Designing a minibinder against a DUF2288 family protein

How can a small helical protein fit a surface that is part oily and part charged? The site on this DUF2288 family protein from Pleionea combines strands rich in valine and alanine with an exposed phenylalanine, polar backbone groups, and helical side chains of both charges. A binder has to cover the nonpolar patch while accommodating the polar groups around it.

Target sequence: MSSDNTPESVTDKLNLETAVVAWAEIERFFAKGQLYIVEQQQDLISTAARVSNDDKSFIEQQLNNKQLFLPTIDWVKQNCQTDTPFWAVVVAPFVFAQKK

Starting binder, 64 residues: PSEAELERLFKRQFKRVRKKAAKSKNPDAILLAFALKFRRMLRERYKYSEAETERLFERFKRSV

Backbone model:
Amino acid sequence: MSSDNTPESVTDKLNLETAVVAWAEIERFFAKGQLYIVEQQQDLISTAARVSNDDKSFIEQQLNNKQLFLPTIDWVKQNCQTDTPFWAVVVAPFVFAQKK
Amino acid sequence: PSEAELERLFKRQFKRVRKKAAKSKNPDAILLAFALKFRRMLRERYKYSEAETERLFERFKRSV
């Protein structure tokens, strides 16, 4: 009944909204500058939850450490084919994805 | 639920989501969020494999 923005509550919601999709389904977000890649050692859902809660210091740290990044064209050429699987979650207008 | 029942659910939910997306500044994000949520439901609530989930989701997409 109670609605709140605790990390656990947001994490639970985002978990139900996270699934595996092919690169082809998220490529348009890369083209629009709306796709962030979460580095392999990071937790995709925890990262998305911090973004959803507007945790700016966490986000800045992740970007500075390349734990979260906007992929370059070269990164895409080296890492993505049409059917390459990604875990993905939406925190509108952005998509956060992690290579499976 | 049967695959036919899931298809009817998909069509009903997609109709609502399409209307929401048409009013949004971010229609692609709204549609992707729906796709992810529906896929997650197939995997987690109804225990379909990843391969079965993809097959069903693609079938349901073609039906609309």

All structures and outcomes here are predictions from models, and none has been checked by experiment. Each mutant is made from the best design so far, called the template, and compared with it. Changes always refer to the binder.

1. What happens when p.Arg39Leu and p.Arg40Glu in helix 2 are combined with p.Glu50Ala in helix 3? The mutant ranks far worse and cannot be placed reliably on the target. In the template, Arg39 forms a salt bridge with target Glu25, Arg40 hydrogen-bonds to target Asn15 and Thr18, and Glu50 pairs with target Lys100. Disturbing these polar links together probably costs too much, though no single change can be blamed.

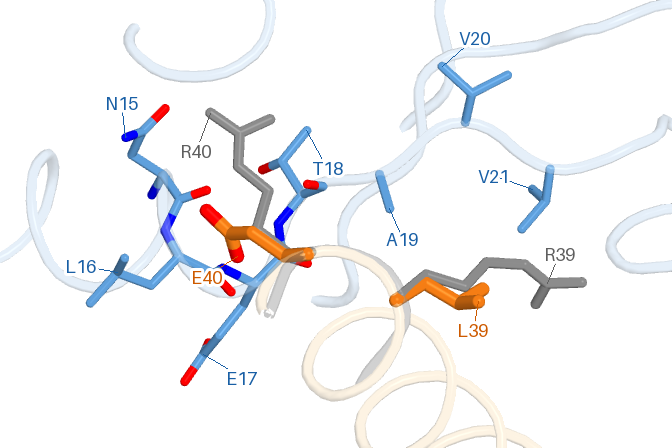
Changes p.Arg39Leu and p.Arg40Glu are overlaid on the template's pose near target Asn15, Thr18 and Val21, with old side chains gray, new ones orange and target residues blue. Throughout, dashed lines are the polar contacts of just the one model drawn; the text counts only contacts that most of the models share.

2. How does p.Leu32Pro, within helix 2, fare? It is predicted to be strongly deleterious, leaving the binding pose uncertain. Binder Leu32 rests against target Phe29, Val90 and Val95. Proline lacks leucine's reach and cannot donate a helical backbone hydrogen bond, so it probably harms both the contact and the helix.

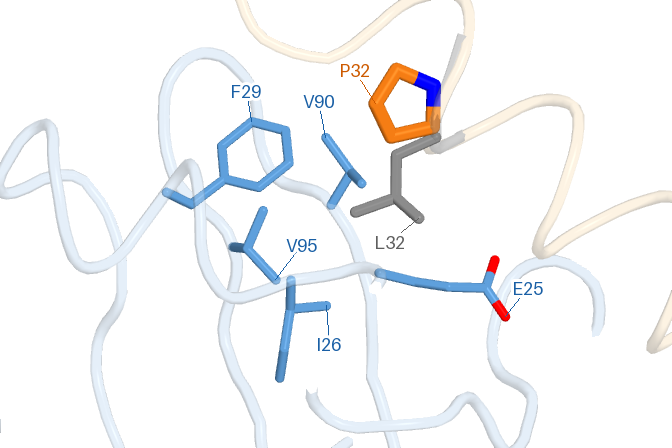
Change p.Leu32Pro is overlaid on the template's pose beside target Phe29, Val90 and Val95.

3. What does an aromatic ring do in p.Asp28Trp, also in helix 2? This mutant is predicted to bind much worse. Binder Asp28 lies against target Arg28 and Phe29 and forms salt bridges with target Arg28 and Lys32. Tryptophan keeps the packing but loses the bridges, suggesting that bulk cannot replace charge here.

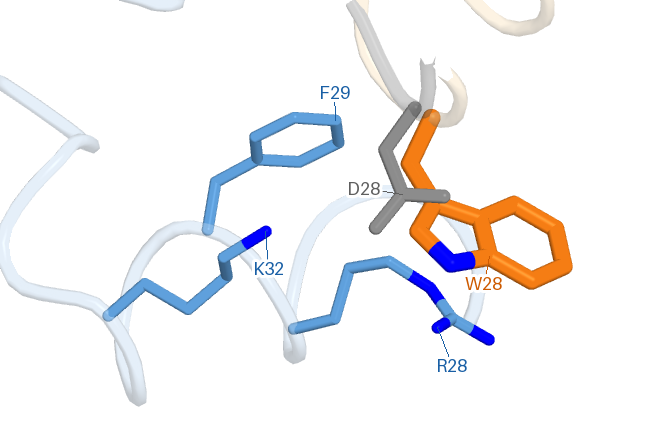
Change p.Asp28Trp is shown with target Arg28, Phe29 and Lys32.

4. Can an isomer stand in for leucine, as in p.Leu32Ile? The change is expected to hurt greatly. Isoleucine still meets target Phe29 but loses Val90 and Val95, while binder Arg40 gains packing against target Asn15. Branching closer to the backbone apparently puts the same atoms in the wrong places to reach the valines.

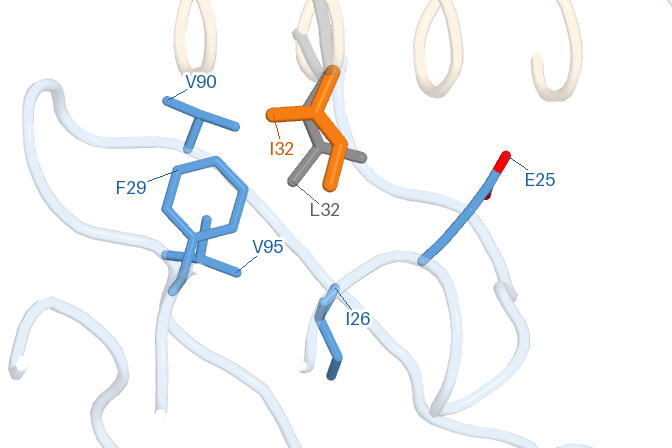
Change p.Leu32Ile is shown with target Phe29, Val90 and Val95.

5. What about a polar ring at that position, p.Leu32His? It ranks far worse, and no dependable complex emerges. Histidine's flat ring and polar nitrogens are probably a poor match for the oily surface of target Phe29, Val90 and Val95 that leucine covers.

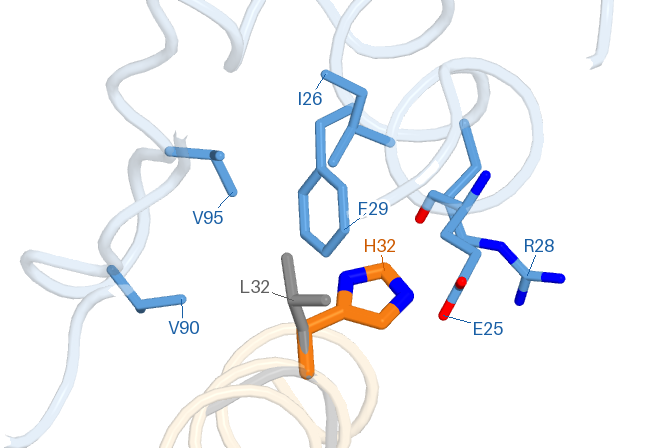
Change p.Leu32His is overlaid on the template's pose near target Phe29, Val90 and Val95.

6. What follows from p.Arg40Gln, which puts a neutral amide in helix 2? The mutant is predicted to bind better and becomes the template. Arginine hydrogen-bonds to target Asn15 and to the backbone of Asn15 and Thr18. Glutamine keeps only the Asn15 backbone bond, but lies against both Leu16 and Thr18, and binder Arg39 now reaches target Ala19. A smaller, uncharged group may settle more easily against this stretch.

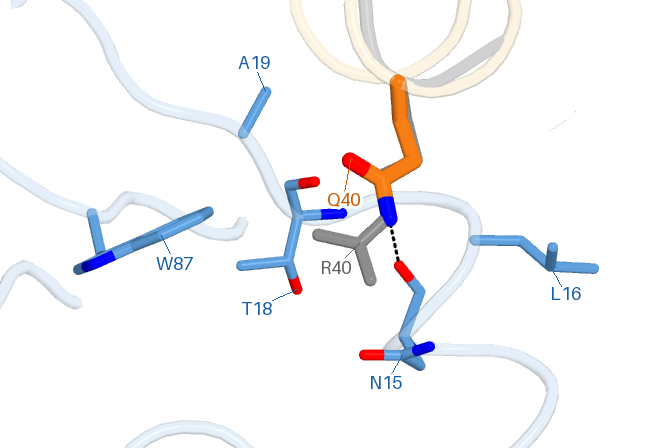
Change p.Arg40Gln is shown with target Asn15, Leu16, Thr18 and Ala19.

7. How do p.Leu36Phe, p.Glu50Ala and p.Glu54Thr behave together? They are predicted to be strongly deleterious, with no trustworthy placement of the binder. Leu36, in helix 2, sits against target Ala19, Val21, Ala88 and Val89, where a ring may be too bulky. In helix 3, alanine shortens the side chain that meets target Val20, and threonine removes a negative charge near target Glu25. Their separate effects cannot be told apart.

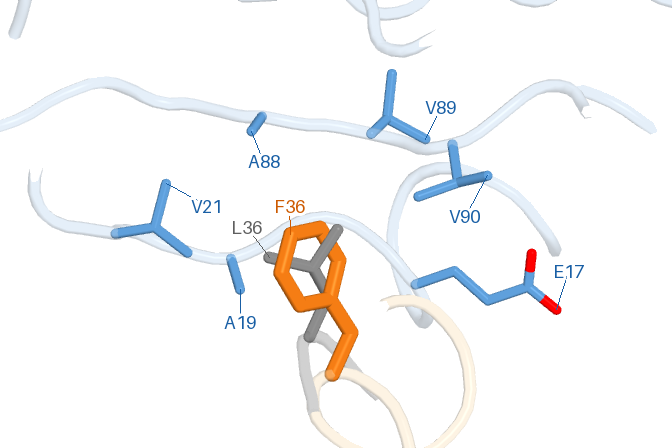
Change p.Leu36Phe is shown with target Ala19, Val21, Ala88 and Val89.

8. What is the effect of p.Asn26Glu, in the loop before helix 2? It is expected to help, and Glu26 is carried forward. Both side chains touch target Pro93, and binder Lys37 loses its contact with target Glu17, so the contacts do not explain the gain. One possibility is longer-range attraction to target Arg28 and Lys32.

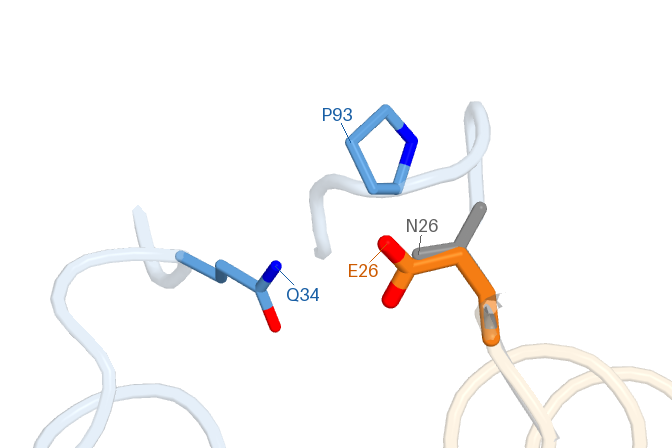
Change p.Asn26Glu is shown with target Gln34 and Pro93.

9. Does it matter if an amide replaces the acid in p.Asp28Gln? Yes, the mutant ranks worse. Glutamine stays against target Arg28 and Phe29 and hydrogen-bonds to the arginine, but the salt bridges to target Arg28 and Lys32 disappear. A neutral hydrogen bond seems to be only a partial substitute.

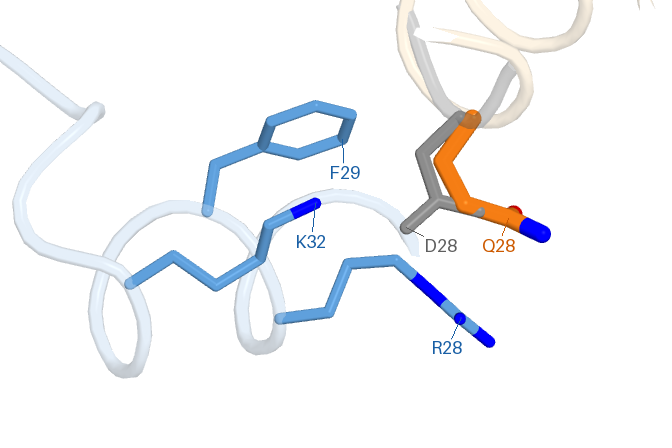
Change p.Asp28Gln is shown with target Arg28, Phe29 and Lys32.

10. What if the loop's charge is reversed by p.Glu26Lys? Binding is predicted to be much worse. Lysine still touches target Pro93, and binder Lys37 regains target Glu17, so lost packing is not the evident cause. With glutamate ranking above both asparagine and lysine, a preference for negative charge is a reasonable inference.

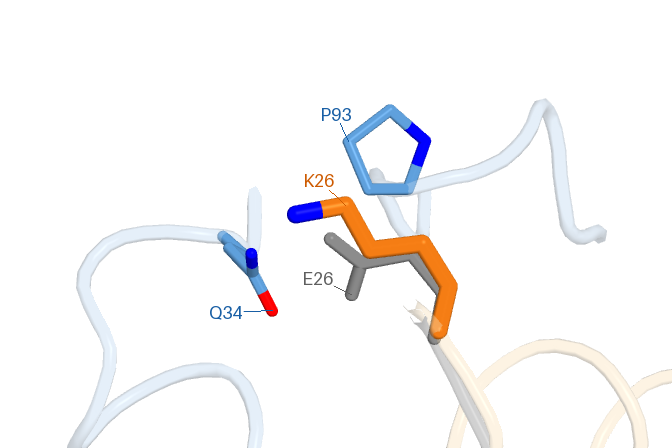
Change p.Glu26Lys is shown with target Gln34 and Pro93.

11. Where does the combination of p.Glu26Asp, p.Pro27Ala and p.Glu50Val rank? It ranks worse than the template. Aspartate keeps the charge and the contact with target Pro93, and position 27, at the start of helix 2, has no lasting target contact either way. Val50 loses target Val20, and binder Gln40 loses its packing against target Thr18. New contacts from binder Ala29 to target Ala92 and Pro93, and from binder Lys37 to target Glu17, apparently fail to compensate. The responsible change is unclear.

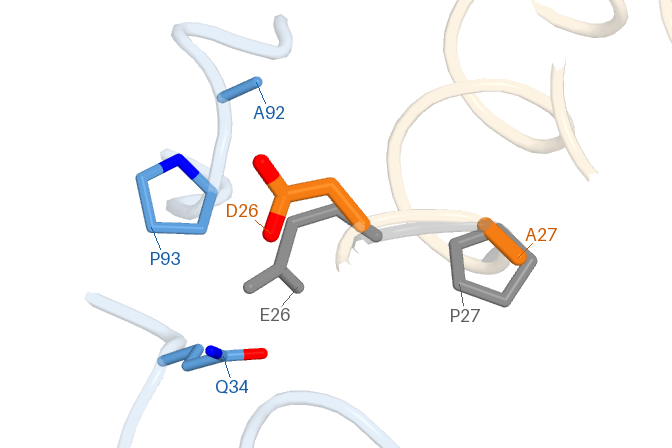
Changes p.Glu26Asp and p.Pro27Ala are shown with target Gln34, Ala92 and Pro93.

12. How does a smaller hydrophobic residue perform in p.Leu32Val? It is expected to hurt badly, and the binder's position becomes uncertain. Valine branches near the backbone like isoleucine and is shorter still, so it probably cannot span target Phe29, Val90 and Val95 as leucine does.

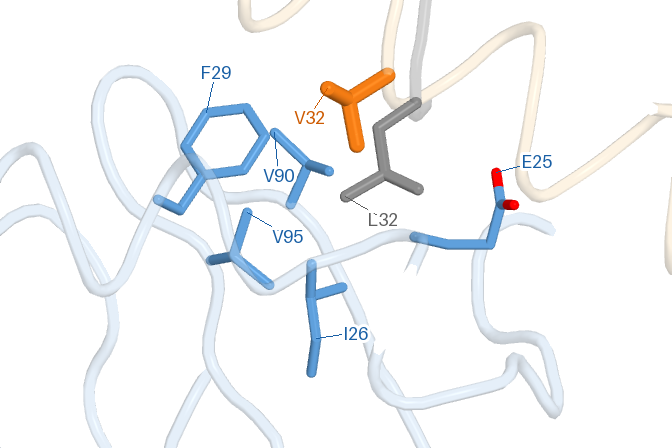
Change p.Leu32Val is shown with target Phe29, Val90 and Val95.

13. What comes of making p.Ala33Gly, p.Gln40Asn and p.Glu50Gln at once? The set is predicted to be beneficial, and all three enter the template. Asn40 hydrogen-bonds to the backbone of target Thr18 as well as Asn15, keeping the Leu16 contact but giving up packing against Thr18. Gly33, in helix 2, only grazes target Val90, which alanine rests against, while Gln50 preserves the contact with target Val20. The shorter amide may suit the backbone's geometry, but the credit belongs to the set.

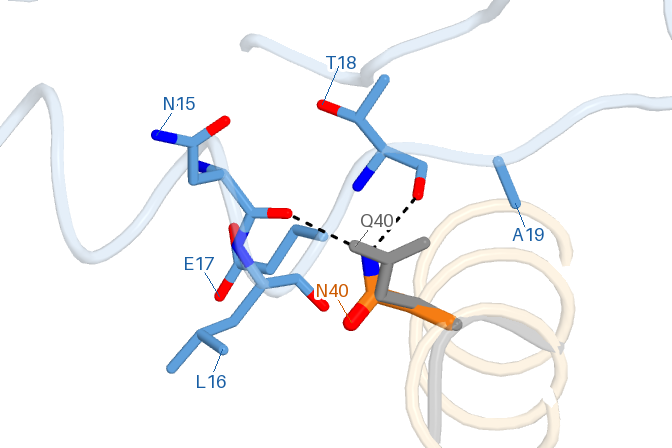
Change p.Gln40Asn is shown with target Asn15, Leu16 and Thr18.

14. What does p.Asp28Val, a nonpolar residue of similar size, do? It ranks far worse and yields no reliable pose. Valine cannot make aspartate's salt bridges with target Arg28 and Lys32. As with tryptophan and glutamine, the missing charge is a likely cause, and valine's weak preference for helices may add to it.

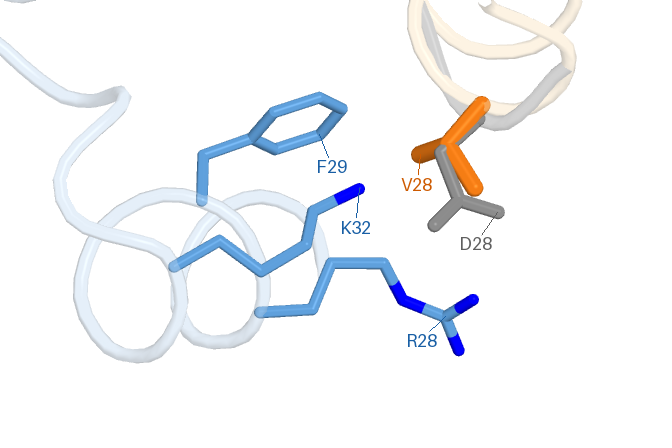
Change p.Asp28Val is overlaid on the template's pose beside target Arg28, Phe29 and Lys32.

15. How does p.Leu36Phe fare on its own? It is predicted to be strongly deleterious. The ring keeps leucine's partners and adds target Val90, but the surrounding interface shifts. Binder Asp28 loses packing against target Arg28, Leu32 loses target Val95, and Arg39 loses target Ala19. Although binder Ala29 gains target Phe29 and Pro93, and Leu32 gains target Glu25, the larger ring seems to push helix 2 into a poorer fit.

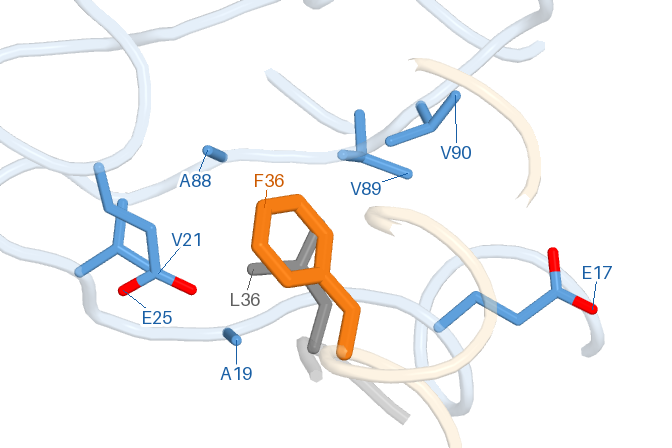
Change p.Leu36Phe is shown with target Ala19, Val21, Ala88, Val89 and Val90.

16. What is the result of the conservative changes p.Asp28Glu, p.Ala29Gly and p.Leu32Ile in helix 2? The mutant is predicted to bind far worse, with no convincing placement. Glutamate lengthens the acid facing target Arg28 and Lys32, and glycine removes a methyl that brushes target Phe29, Val90 and Ala92. Isoleucine was already very costly alone in an earlier template and could account for the result, so the other changes cannot be judged.

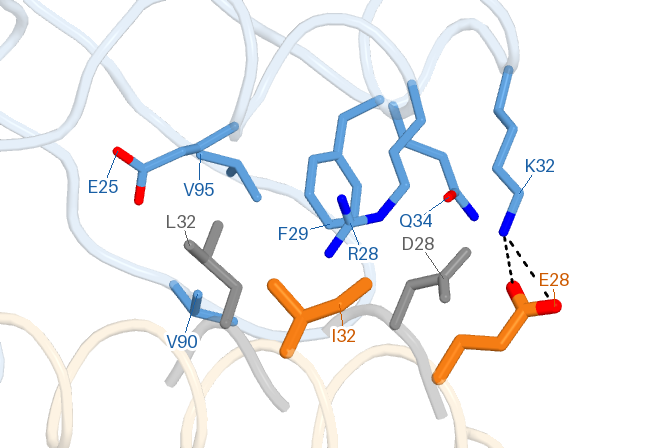
Changes p.Asp28Glu and p.Leu32Ile are shown with target Arg28, Phe29, Lys32, Val90 and Val95.

17. What happens when p.Leu36Gln brings a polar group to the target's strands? It is predicted to be roughly neutral, and the template keeps Leu36. Glutamine stays against target Ala19 and hydrogen-bonds to the backbone of Ala19 and Ala88. It gives up packing with Val21, Ala88 and Val89, and binder Arg39 also loses target Val21. The new hydrogen bonds appear to balance the lost nonpolar contact.

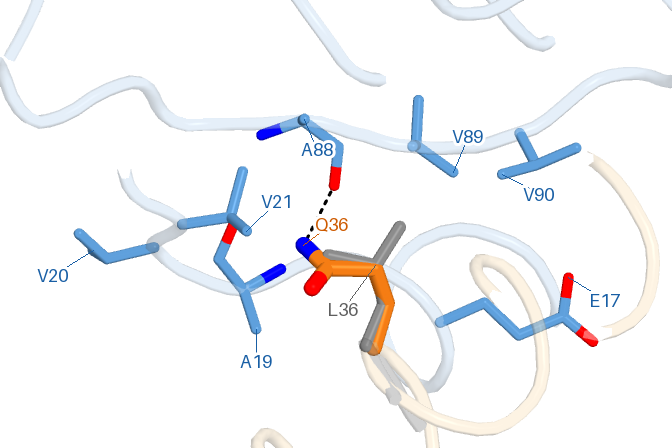
Change p.Leu36Gln is shown with target Ala19, Val21, Ala88 and Val89.

18. How does a mutant carrying p.Glu26Ala, p.Leu32His and p.Leu36Arg compare? It ranks far worse, and its pose is unresolved. Alanine removes the charge beside target Pro93, histidine replaces the leucine against target Phe29, and arginine brings a long, charged group to target Ala19 and Ala88. Histidine alone had a similar effect earlier, so little can be concluded about the other two.

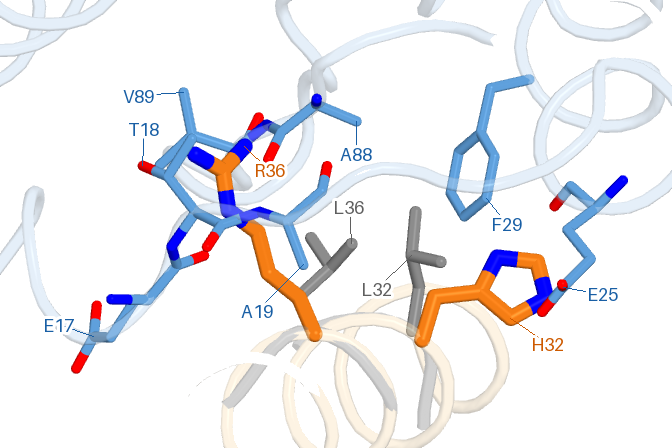
Changes p.Leu32His and p.Leu36Arg are overlaid on the template's pose near target Ala19, Phe29, Ala88 and Val89.

19. What does a positive charge do in p.Asn40Lys? The change is expected to hurt. Lysine lies against target Asn15 and Leu16 and keeps the hydrogen bond to the Asn15 backbone, but loses the one to Thr18. Together with glutamine's advantage over arginine, this suggests that a neutral amide fits here better than a long basic side chain.

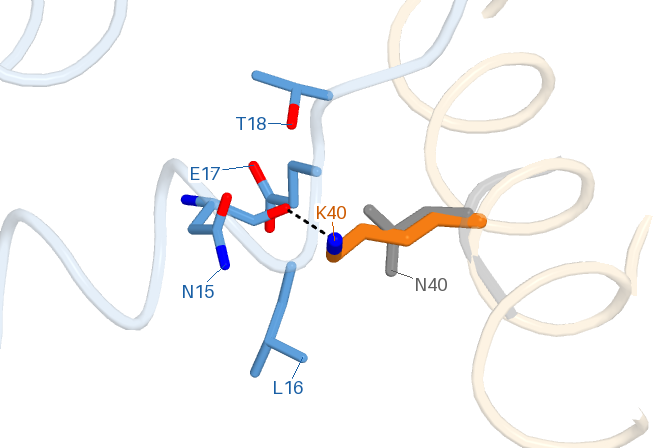
Change p.Asn40Lys is shown with target Asn15, Leu16 and Thr18.

The best design overall is mutant 13, which differs from the start by p.Asn26Glu, p.Ala33Gly, p.Arg40Asn and p.Glu50Gln. It ranks far better than the starting binder, and its interface is modelled with confidence.

Final sequence: PSEAELERLFKRQFKRVRKKAAKSKEPDAILLGFALKFRNMLRERYKYSQAETERLFERFKRSV

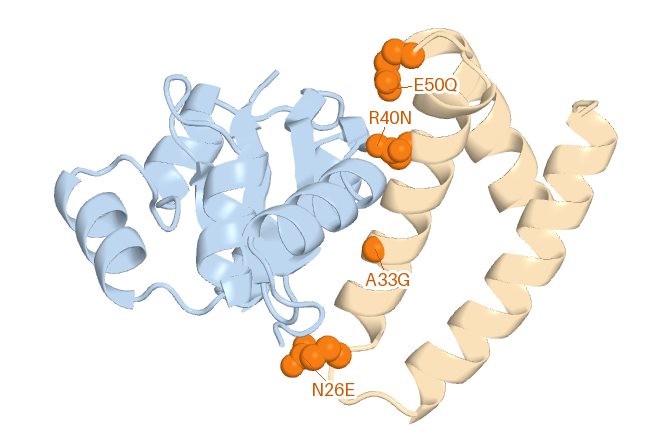
The final complex is shown with the target pale blue, the binder pale orange and side chains that differ from the start as orange spheres.

So what does this target want from a binder? The predictions favor an interface carried mainly by helix 2. Position 32 needs leucine against target Phe29, Val90 and Val95, and position 28 favors aspartate paired with target Arg28 and Lys32. Position 36 accepts leucine for packing or glutamine for hydrogen bonds to the strand backbone. Position 40 favors a neutral amide facing the backbone of target Asn15 and Thr18, and loop position 26 favors glutamate beside target Pro93. The best design also keeps Arg39 paired with target Glu25 and has Gly33 and Gln50, though none of these positions is tested alone.

The predictions argue against proline, histidine, isoleucine or valine at binder position 32, loss of the acid at 28, phenylalanine at 36, lysine at 26, and long basic side chains at 40.